# Editing a nanobody against a bacterial cytochrome c domain protein

The target was a bacterial cytochrome c domain-containing protein.

Target sequence: MKRILILSALALAAGSSMATVDEAMTKAGCMACHAKDKKVVGPAFKDIAAKYKGDKEAPTRLAEKVRKGGSGVWGPIPMPPNPAEKISDADLKGAVELILKTQ

Starting nanobody, numbered sequentially rather than by an antibody scheme: EVQLVESGGGLVQPGGSLTLSCAASGSNVRIFLVAWYRQAPGKKRELVAGIYAGGDTFYMDSVKGRFTISRDNAKNSVYLQMNSLRAEDTAVYYCTAVARDILTGDVQEYWGQGTLVTVSS

Predicted structure:
């Protein structure tokens, strides 16, 4: 019981890297509707980052919006929901953080 | 370089039904969304309904329950079934597509020429 937790903890911690987040976003289908610097169906990530610059609660609100889907802020076309089967909580948090750093 | 051709518009009585078709053609593109917009005389163009490449659909409140959007991938076509038509549904209906050019990565919104739907009162 004493030492197995160290190996398991290291494996779990490695799952949230920025390269892993990019893969998770692609597998979840985010890039079908979003790009870094150009609108597709949804807004460009740089425009999202600019809109919420300095908003300390944006990460939490945006993660919830990605999970639930919806429309309004960027127009009437709704983003479909993204449930935990598409993207884990850890990867979703990392994705929102990555999006908000987009220049 | 997506071409969209709408068809199926016409004159219909209130309470009637009509099916609009949108045939898409093009090469080296990936379509993410096909949507229908409409514009009544003297009014702004408004979104009606859409279907994502993944199959998810959405409808504006004014048409929800009366209109159904569907897709036939074999024919590269999207359909808008319009039931229980009302005078306020009279408009030119436009098929649109958001697509990415696979070769350049550019994303553009493409518009058909429109098809007129007239619901006579």
């Amino acid at each position: 019981m004493k030492r197995i937790l160290i190996l398991s903890a290291l494996a779990l911690a490695a799952g949230s890297s920025m390269a892993t987040v990019d893969e998770a976003m692609t597998k979840a289908g985010c890039m079908a509707c979003h790009a870094k610097d150009k609108k597709v169906v949804g807004p460009a990530f740089k425009d999202i980052a600019a809109k919420y610059k300095g908003d300390k609660e944006a990460p939490t609100r945006l993660a919830e919006k990605v999970r639930k889907g919806g429309s309004g802020v960027w127009g009437p076309i709704p983003m479909p929901p993204n449930p935990a089967e598409k993207i884990s909580d850890a990867d979703l948090k990392g994705a929102v953080e990555l999006i908000l750093k987009t220049q | 370089e997506v071409q969209l051709v709408e068809s199926g518009g016409g004159l219909v009585q209130p309470g009637g039904s009509l099916t609009l078709s949108c045939a898409a053609s093009g090469s080296n593109v990936r379509i993410f969304l096909v949507a229908w917009y409409r514009q009544a005389p003297g009014k702004k163009r408004e979104l009606v309904a859409g279907i994502y490449a993944g199959g998810d659909t959405f409808y504006m409140d004014s048409v929800k329950g009366r209109f159904t959007i569907s897709r036939d991938n074999a024919k590269n076509s999207v359909y808008l079934q319009m039931n229980s038509l009302r005078a306020e549904d009279t408009a030119v209906y436009y098929c649109t597509a958001v697509a990415r050019d696979i070769l350049t990565g550019d994303v553009q919104e493409y518009w058909g020429q429109g098809t007129l739907v007239t619901v006579s009162s």

None of these binders was made or tested in a lab; all structures and effects on binding are predictions.

## CDR2 and the target's proline-rich loop

Round 1 changed the binder's Tyr52 to Phe in CDR2 and Val98 to Ile in CDR3. Tyr52 had rested against the target's Val41 and Pro80 and hydrogen bonded to the backbone of Pro78, while Val98 had touched target Val40 and Val41.

The pair came out ahead in the prediction and became the incumbent, the design on which further edits were made. Phe52 met target Cys33, Ile77 and Pro80, and Ile98 kept Val41. Losing the hydroxyl's hydrogen bond was apparently affordable on this nonpolar surface, though either edit could have supplied the gain.

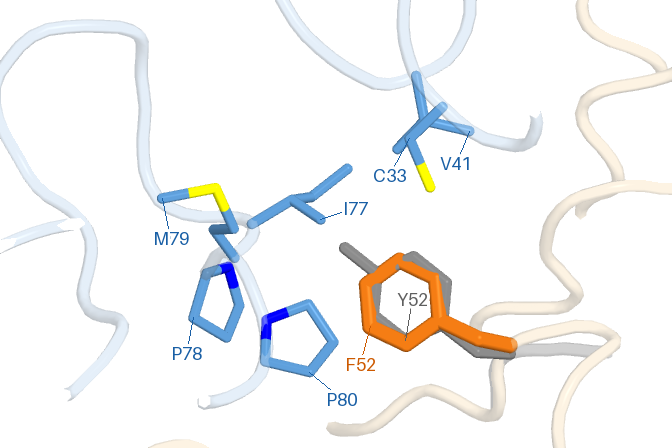
Tyr52 to Phe, with the old side chain gray, the new one orange, and target residues including Cys33, Ile77, Pro78 and Pro80 blue. The close-ups each come from a single predicted structure, whose polar contacts are dashed; some don't hold up in repeat predictions, and the text doesn't count them.

Round 2 changed Phe52 to Tyr and Asp56 to Gly. The phenylalanine had touched target Cys33, Ile77 and Pro80, and the aspartate had leaned on Pro80.

This variant ranked lower and was set aside. Tyr52 regained the hydrogen bond to target Pro78 but lacked the Ile77 contact, and Gly56 made no lasting contact. The restored bond may have been too little to offset the lost packing.

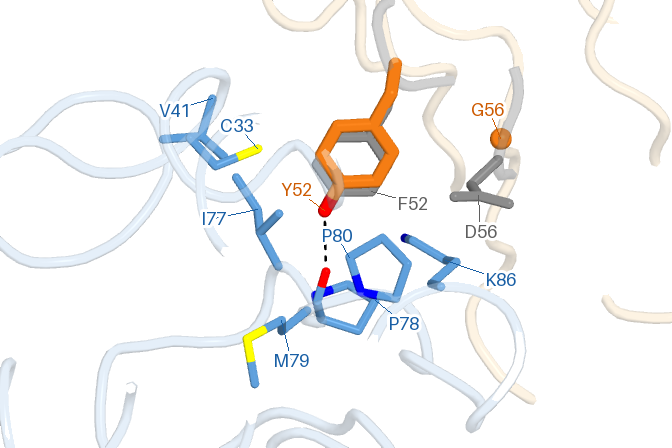
Phe52 to Tyr and Asp56 to Gly, near target Cys33, Ile77, Pro78 and Pro80.

## CDR1 and CDR3 at the target's valines

In round 3, the edits were Phe32 to Trp in CDR1 and Ile98 to Phe. Phe32 had lain against target Ala32 and Val40, and Ile98 against Val41.

Together they were predicted to impair binding. The variant could not be placed reliably on the target, so its contacts were unknown. Both side chains had grown, making crowding one possibility.

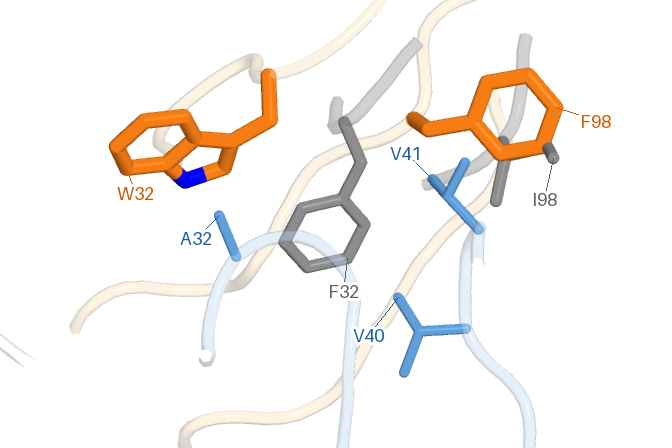
Phe32 to Trp and Ile98 to Phe, with target Ala32, Val40 and Val41.

## Around the target's Pro80

Round 4 changed Phe52 to Leu and Asp56 to Trp. Both old residues had touched target Pro80, with Phe52 also reaching Cys33 and Ile77.

The design ranked higher, and both edits were carried forward. Leu52 held on to target Cys33 and Pro80, while Trp56 spread over Pro78, Pro80 and Pro81. Proline rings stack well against aromatic faces, so the broad indole probably suited this loop better than a short, charged side chain.

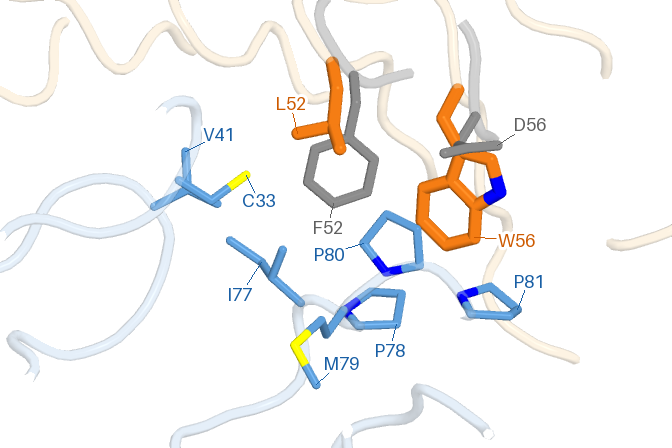
Phe52 to Leu and Asp56 to Trp, beside target Cys33, Pro78, Pro80 and Pro81.

Round 5 made a single edit, Leu52 to Phe, where the leucine had touched target Cys33 and Pro80.

It came out behind in the prediction, so leucine stayed. Phe52 kept those partners and added target Val41, so the contacts alone did not explain the result. Perhaps the smaller, more flexible leucine fitted more easily alongside Trp56.

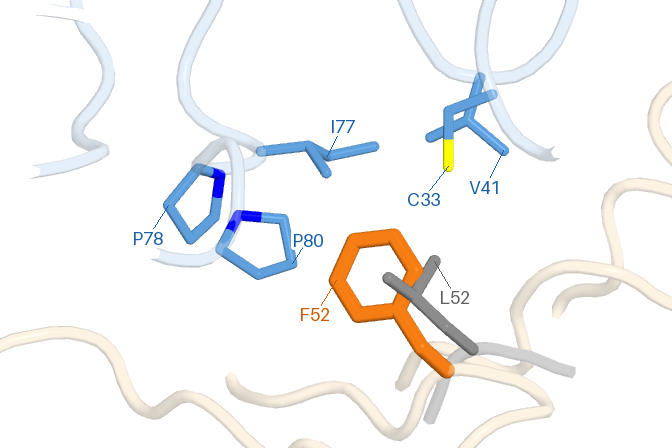
Leu52 to Phe, among target residues including Cys33, Val41 and Pro80.

## Around the target's Ile77, Val40 and Val41

Round 6 combined Phe58 to Tyr in CDR2 with Val107 to Phe in CDR3. Phe58 had covered target Ile77 and Pro78, and Val107 had touched Val40.

The variant ranked far lower than the incumbent, and no trustworthy arrangement of the complex emerged. A hydroxyl in a nonpolar contact or extra bulk beside target Val40 could have been responsible.

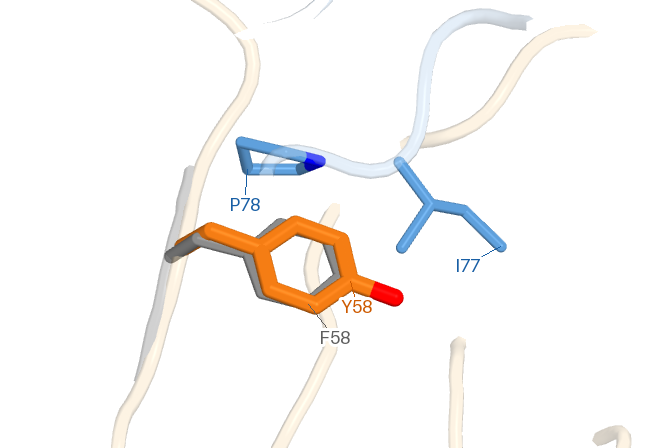
Phe58 to Tyr, overlaid on the earlier design's pose, with target Ile77 and Pro78.

Round 7 changed Leu33 to His. This CDR1 leucine had bridged Val41 and Ile77, on separate loops of the target.

The edit was predicted to impair binding greatly. His33 touched target Ala32 and Val41 and hydrogen bonded to the Ala32 backbone, but no longer reached Ile77. Elsewhere, the binder's Phe32 and Val107 lost target Val40, and Leu52 lost target Cys33. The polar ring seemed to gain its hydrogen bond at the expense of packing across the interface.

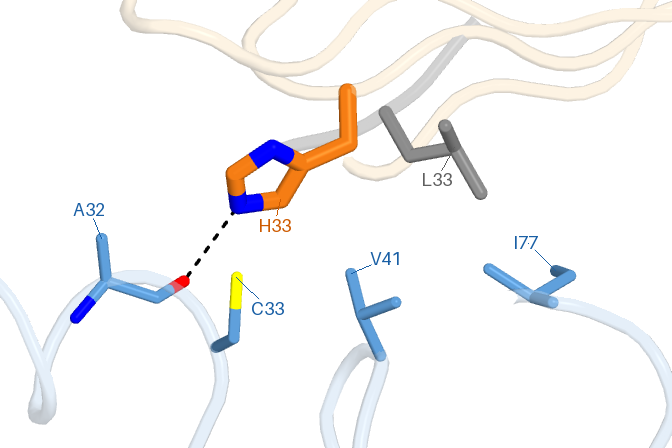
Leu33 to His, with target Ala32, Cys33, Val41 and Ile77.

## Along the proline-rich loop and its neighbors

Round 8 paired Trp56 to Thr with Ile98 to Phe. Trp56 had covered target Pro78, Pro80 and Pro81, whereas Ile98 had only grazed Val40 and Val41.

This pair came out far behind in the prediction, with its position on the target uncertain. Threonine offers much less surface than tryptophan, and Phe98 may have been too bulky, as suspected in round 3, but the effects could not be separated.

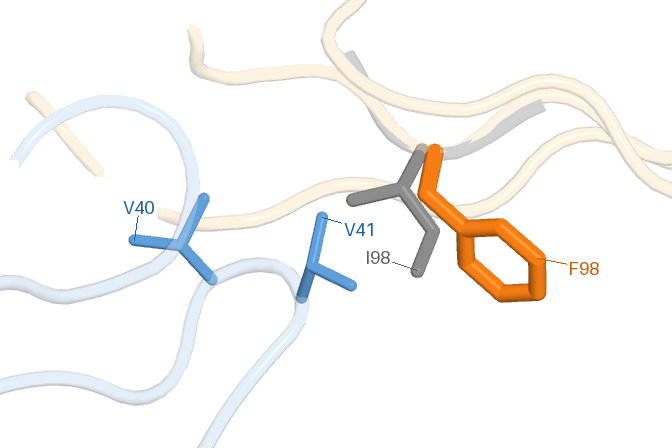
Ile98 to Phe, superimposed on the earlier design's pose, beside target Val40 and Val41.

In round 9, the edits were Leu52 to Tyr and Trp56 to Thr. The leucine had met target Cys33 and Pro80, and the tryptophan Pro78, Pro80 and Pro81.

The result ranked much lower. Tyr52 touched target Val41 and Pro80 and hydrogen bonded to the Pro78 backbone, while Thr56 merely brushed Pro80. As in round 2, that bond apparently could not make up for a smaller residue at position 56.

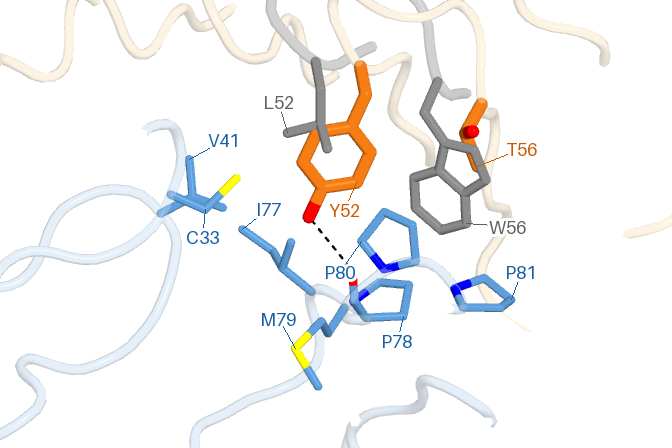
Leu52 to Tyr and Trp56 to Thr, near target Cys33, Val41, Pro78, Pro80 and Pro81.

Round 10 changed only Trp56 to Asp, replacing the ring that lay over target Pro78, Pro80 and Pro81.

Predicted binding was sharply impaired. Asp56 reached only Pro80. In addition, the binder's framework residue Leu47 lost target Ile77, and Leu52 lost target Cys33. This isolated the tryptophan's importance and suggested that it also helped seat other binder residues.

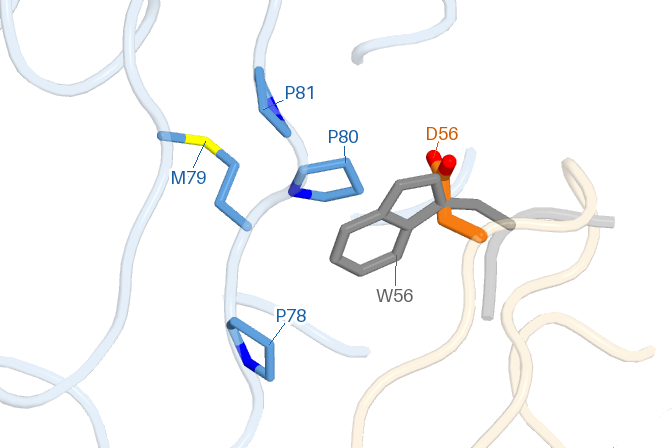
Trp56 to Asp, with target Pro78, Met79, Pro80 and Pro81.

Round 11 changed Phe58 to Val, at the binder's contact with target Ile77 and Pro78.

The variant fell far behind in the prediction and had no dependable bound structure. Valine is also nonpolar, so hydrophobicity alone seemed insufficient here. The ring's reach or flat face probably mattered.

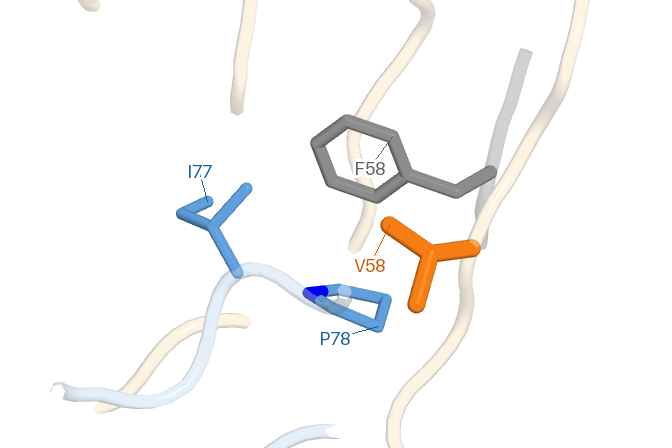
Phe58 to Val, next to target Ile77 and Pro78.

Round 12 brought Leu33 to Val together with Phe58 to Leu. Both old residues had touched target Ile77, with Leu33 also on Val41 and Phe58 on Pro78.

The combination ranked far lower, and how it would sit on the target was unresolved. Trimming both side chains may have left Ile77 poorly covered, although neither edit could be blamed individually.

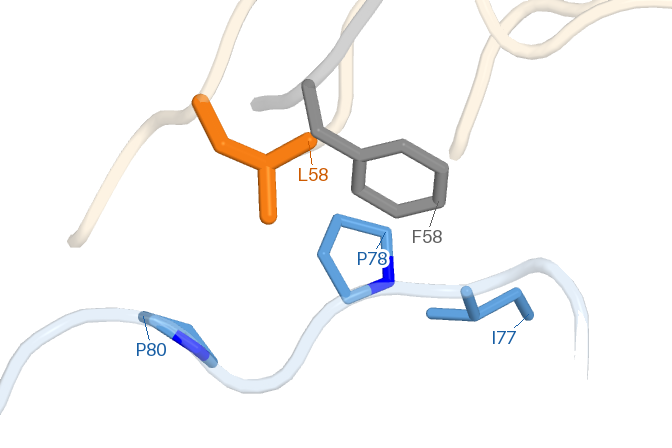
Phe58 to Leu, with target Ile77, Pro78 and Pro80.

## CDR1 beside the target's helix

Round 13 changed Phe32 to Leu, still working from the round 4 incumbent. The ring had rested on the target's Ala32, in a helix, and on Val40.

The edit was predicted to improve binding and joined the incumbent. Leu32 made only glancing contact with target Ala32, Val40 and Val41, so its own contacts did not account for the gain. A smaller residue may have let the rest settle: in this model, Trp56 also reached target Met79, and the binder's Asp106 formed a salt bridge with target Lys38.

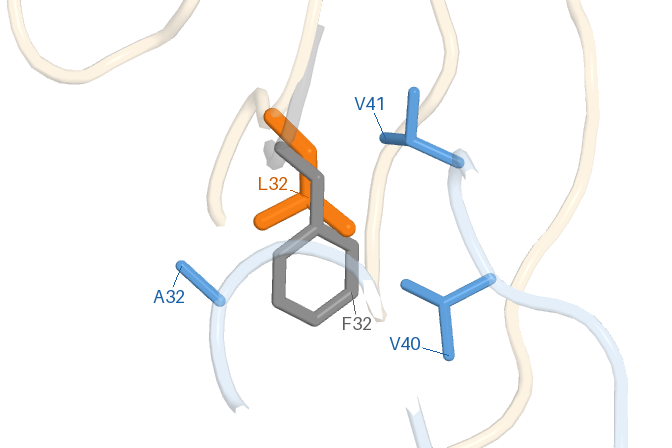
Phe32 to Leu, beside target Ala32, Val40 and Val41.

## CDR2 at the prolines, CDR3 at the lysines

Round 14 changed Trp56 to Asp and Ile98 to Lys. Trp56 had spanned the target from Pro78 through Pro81, and Ile98 had touched Val41.

The variant ranked far below the new incumbent. Asp56 kept only target Pro80. Lys98 hydrogen bonded to the backbone of target Val40 but brought its positive charge close to target Lys39. The binder's Leu33 and Leu52 also lost target Ile77 and Cys33, respectively. Reduced packing and charge repulsion may both have contributed.

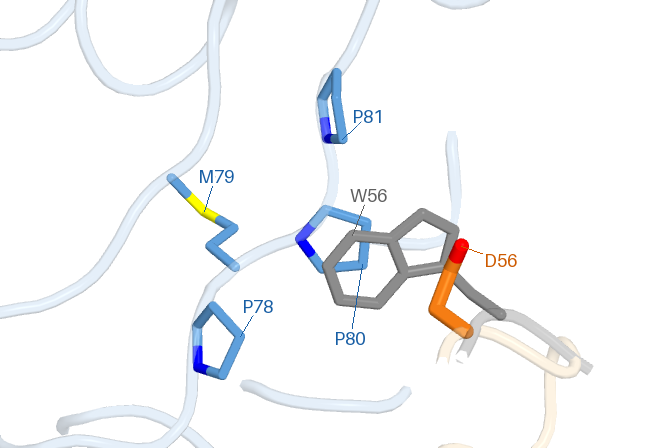
Trp56 to Asp, against the target stretch from Pro78 to Pro81.

Round 15 combined Trp56 to Asp with Asp106 to Glu. The tryptophan had lain along target Pro78 through Pro81, and Asp106 had paired with target Lys38.

These edits were predicted to impair binding severely, and the modelled complex was too uncertain to read. Glutamate keeps the negative charge on a longer arm, but whether the salt bridge survived was unknown.

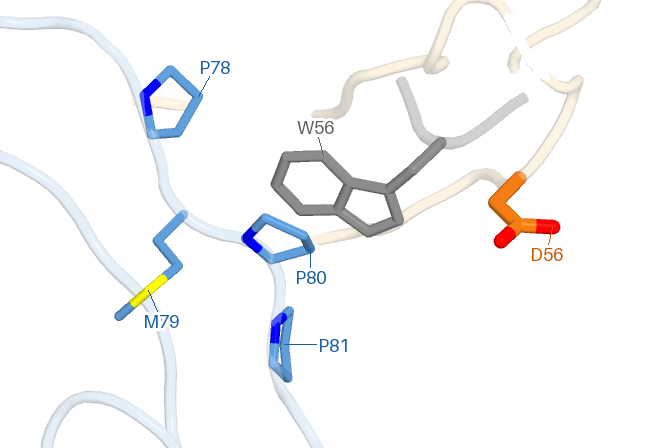
Trp56 to Asp, shown with the target's Pro78, Met79, Pro80 and Pro81.

Round 16 applied Trp56 to Asp by itself, at the same contact with target Pro78 through Pro81.

It came out far behind in the prediction, without a reliable placement. Losing the indole for aspartate was thus enough for a large drop, which meant rounds 14 and 15 said little about Lys98 or Glu106 individually.

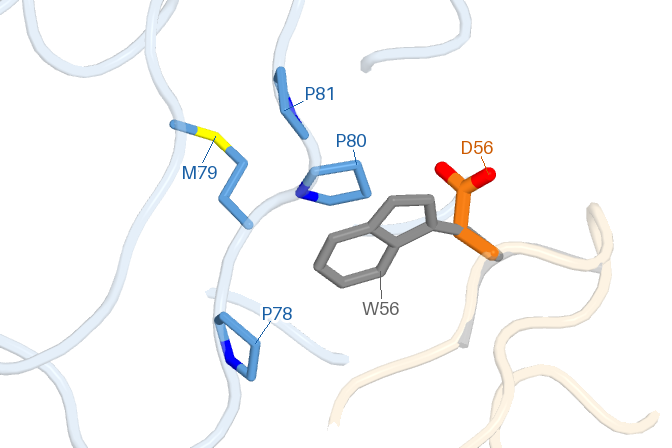
Trp56 to Asp, laid onto the earlier design's pose, near target Pro78 through Pro81.

In round 17, the edits were Phe58 to Tyr and Asp106 to Asn. Phe58 had sat against target Ile77 and Pro78, and Asp106 had made the salt bridge to Lys38.

The design ranked much lower. Tyr58 retained the ring's partners, but Asn106 had no stable contact, and Leu52 lost target Cys33. Removing the charge was a plausible cause, though the new hydroxyl, also present in round 6, could have shared the blame.

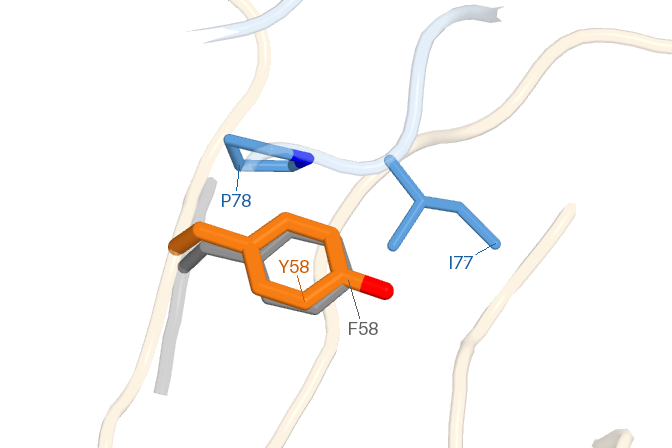
Phe58 to Tyr, alongside target Ile77 and Pro78.

Round 18 changed Leu52 to Ala and Gly105 to Ala. Leu52 had touched target Cys33 and Pro80, while Gly105 had just skimmed Lys38.

The prediction put this pair far behind. Neither alanine held a contact with the target, and the binder's Leu33 lost target Val41. Alanine was probably too short at position 52, and replacing the glycine may also have restricted the shape of CDR3.

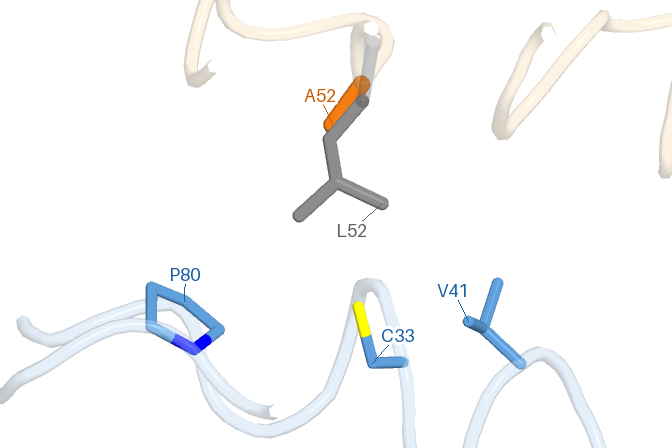
Leu52 to Ala, with target Cys33, Val41 and Pro80.

## The whole interface

The best design was the incumbent from round 13, which differed from the start by Phe32 to Leu, Tyr52 to Leu, Asp56 to Trp and Val98 to Ile. It ranked far higher than the starting nanobody, and its interface was predicted with confidence.

Final sequence: EVQLVESGGGLVQPGGSLTLSCAASGSNVRILLVAWYRQAPGKKRELVAGILAGGWTFYMDSVKGRFTISRDNAKNSVYLQMNSLRAEDTAVYYCTAIARDILTGDVQEYWGQGTLVTVSS

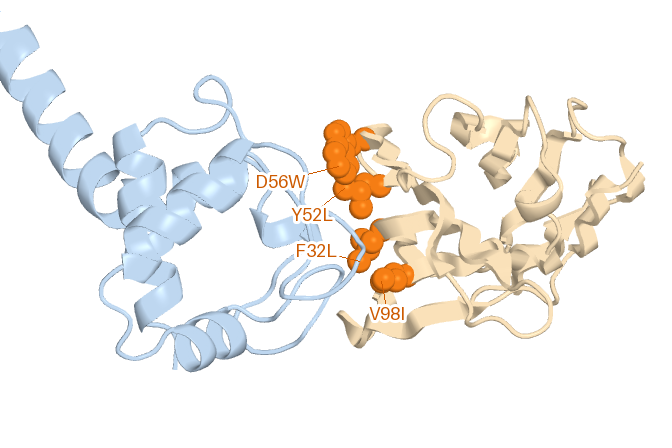
The final complex, with the target pale blue, the binder pale orange, and side chains that differ from the start as orange spheres.

The predictions favored a mostly nonpolar binder surface with carefully sized side chains. On the target's loop from Pro76 to Pro81, that meant a broad aromatic Trp56 across the prolines, Phe58 against Ile77 and Pro78, and framework Leu47, which was never varied, against Pro76 and Ile77. The binder's Leu33 linked target Val41 and Ile77, and leucine was preferred to phenylalanine at binder positions 32 and 52. In CDR3, Ile98 and Val107 covered the target's valines and Asp106 supplied a negative charge for Lys38, though none of these was edited alone.

The clearest things to avoid, judging by the predictions for single edits, were aspartate at binder position 56, valine at 58 and histidine at 33. Paired edits cast more tentative doubt on phenylalanine at 98 or 107, a positive charge near target Lys39, alanine at 52, tyrosine at 58 and a neutral residue at 106. Throughout, well-fitted nonpolar packing fared better in the predictions than an added hydrogen bond to the target's backbone.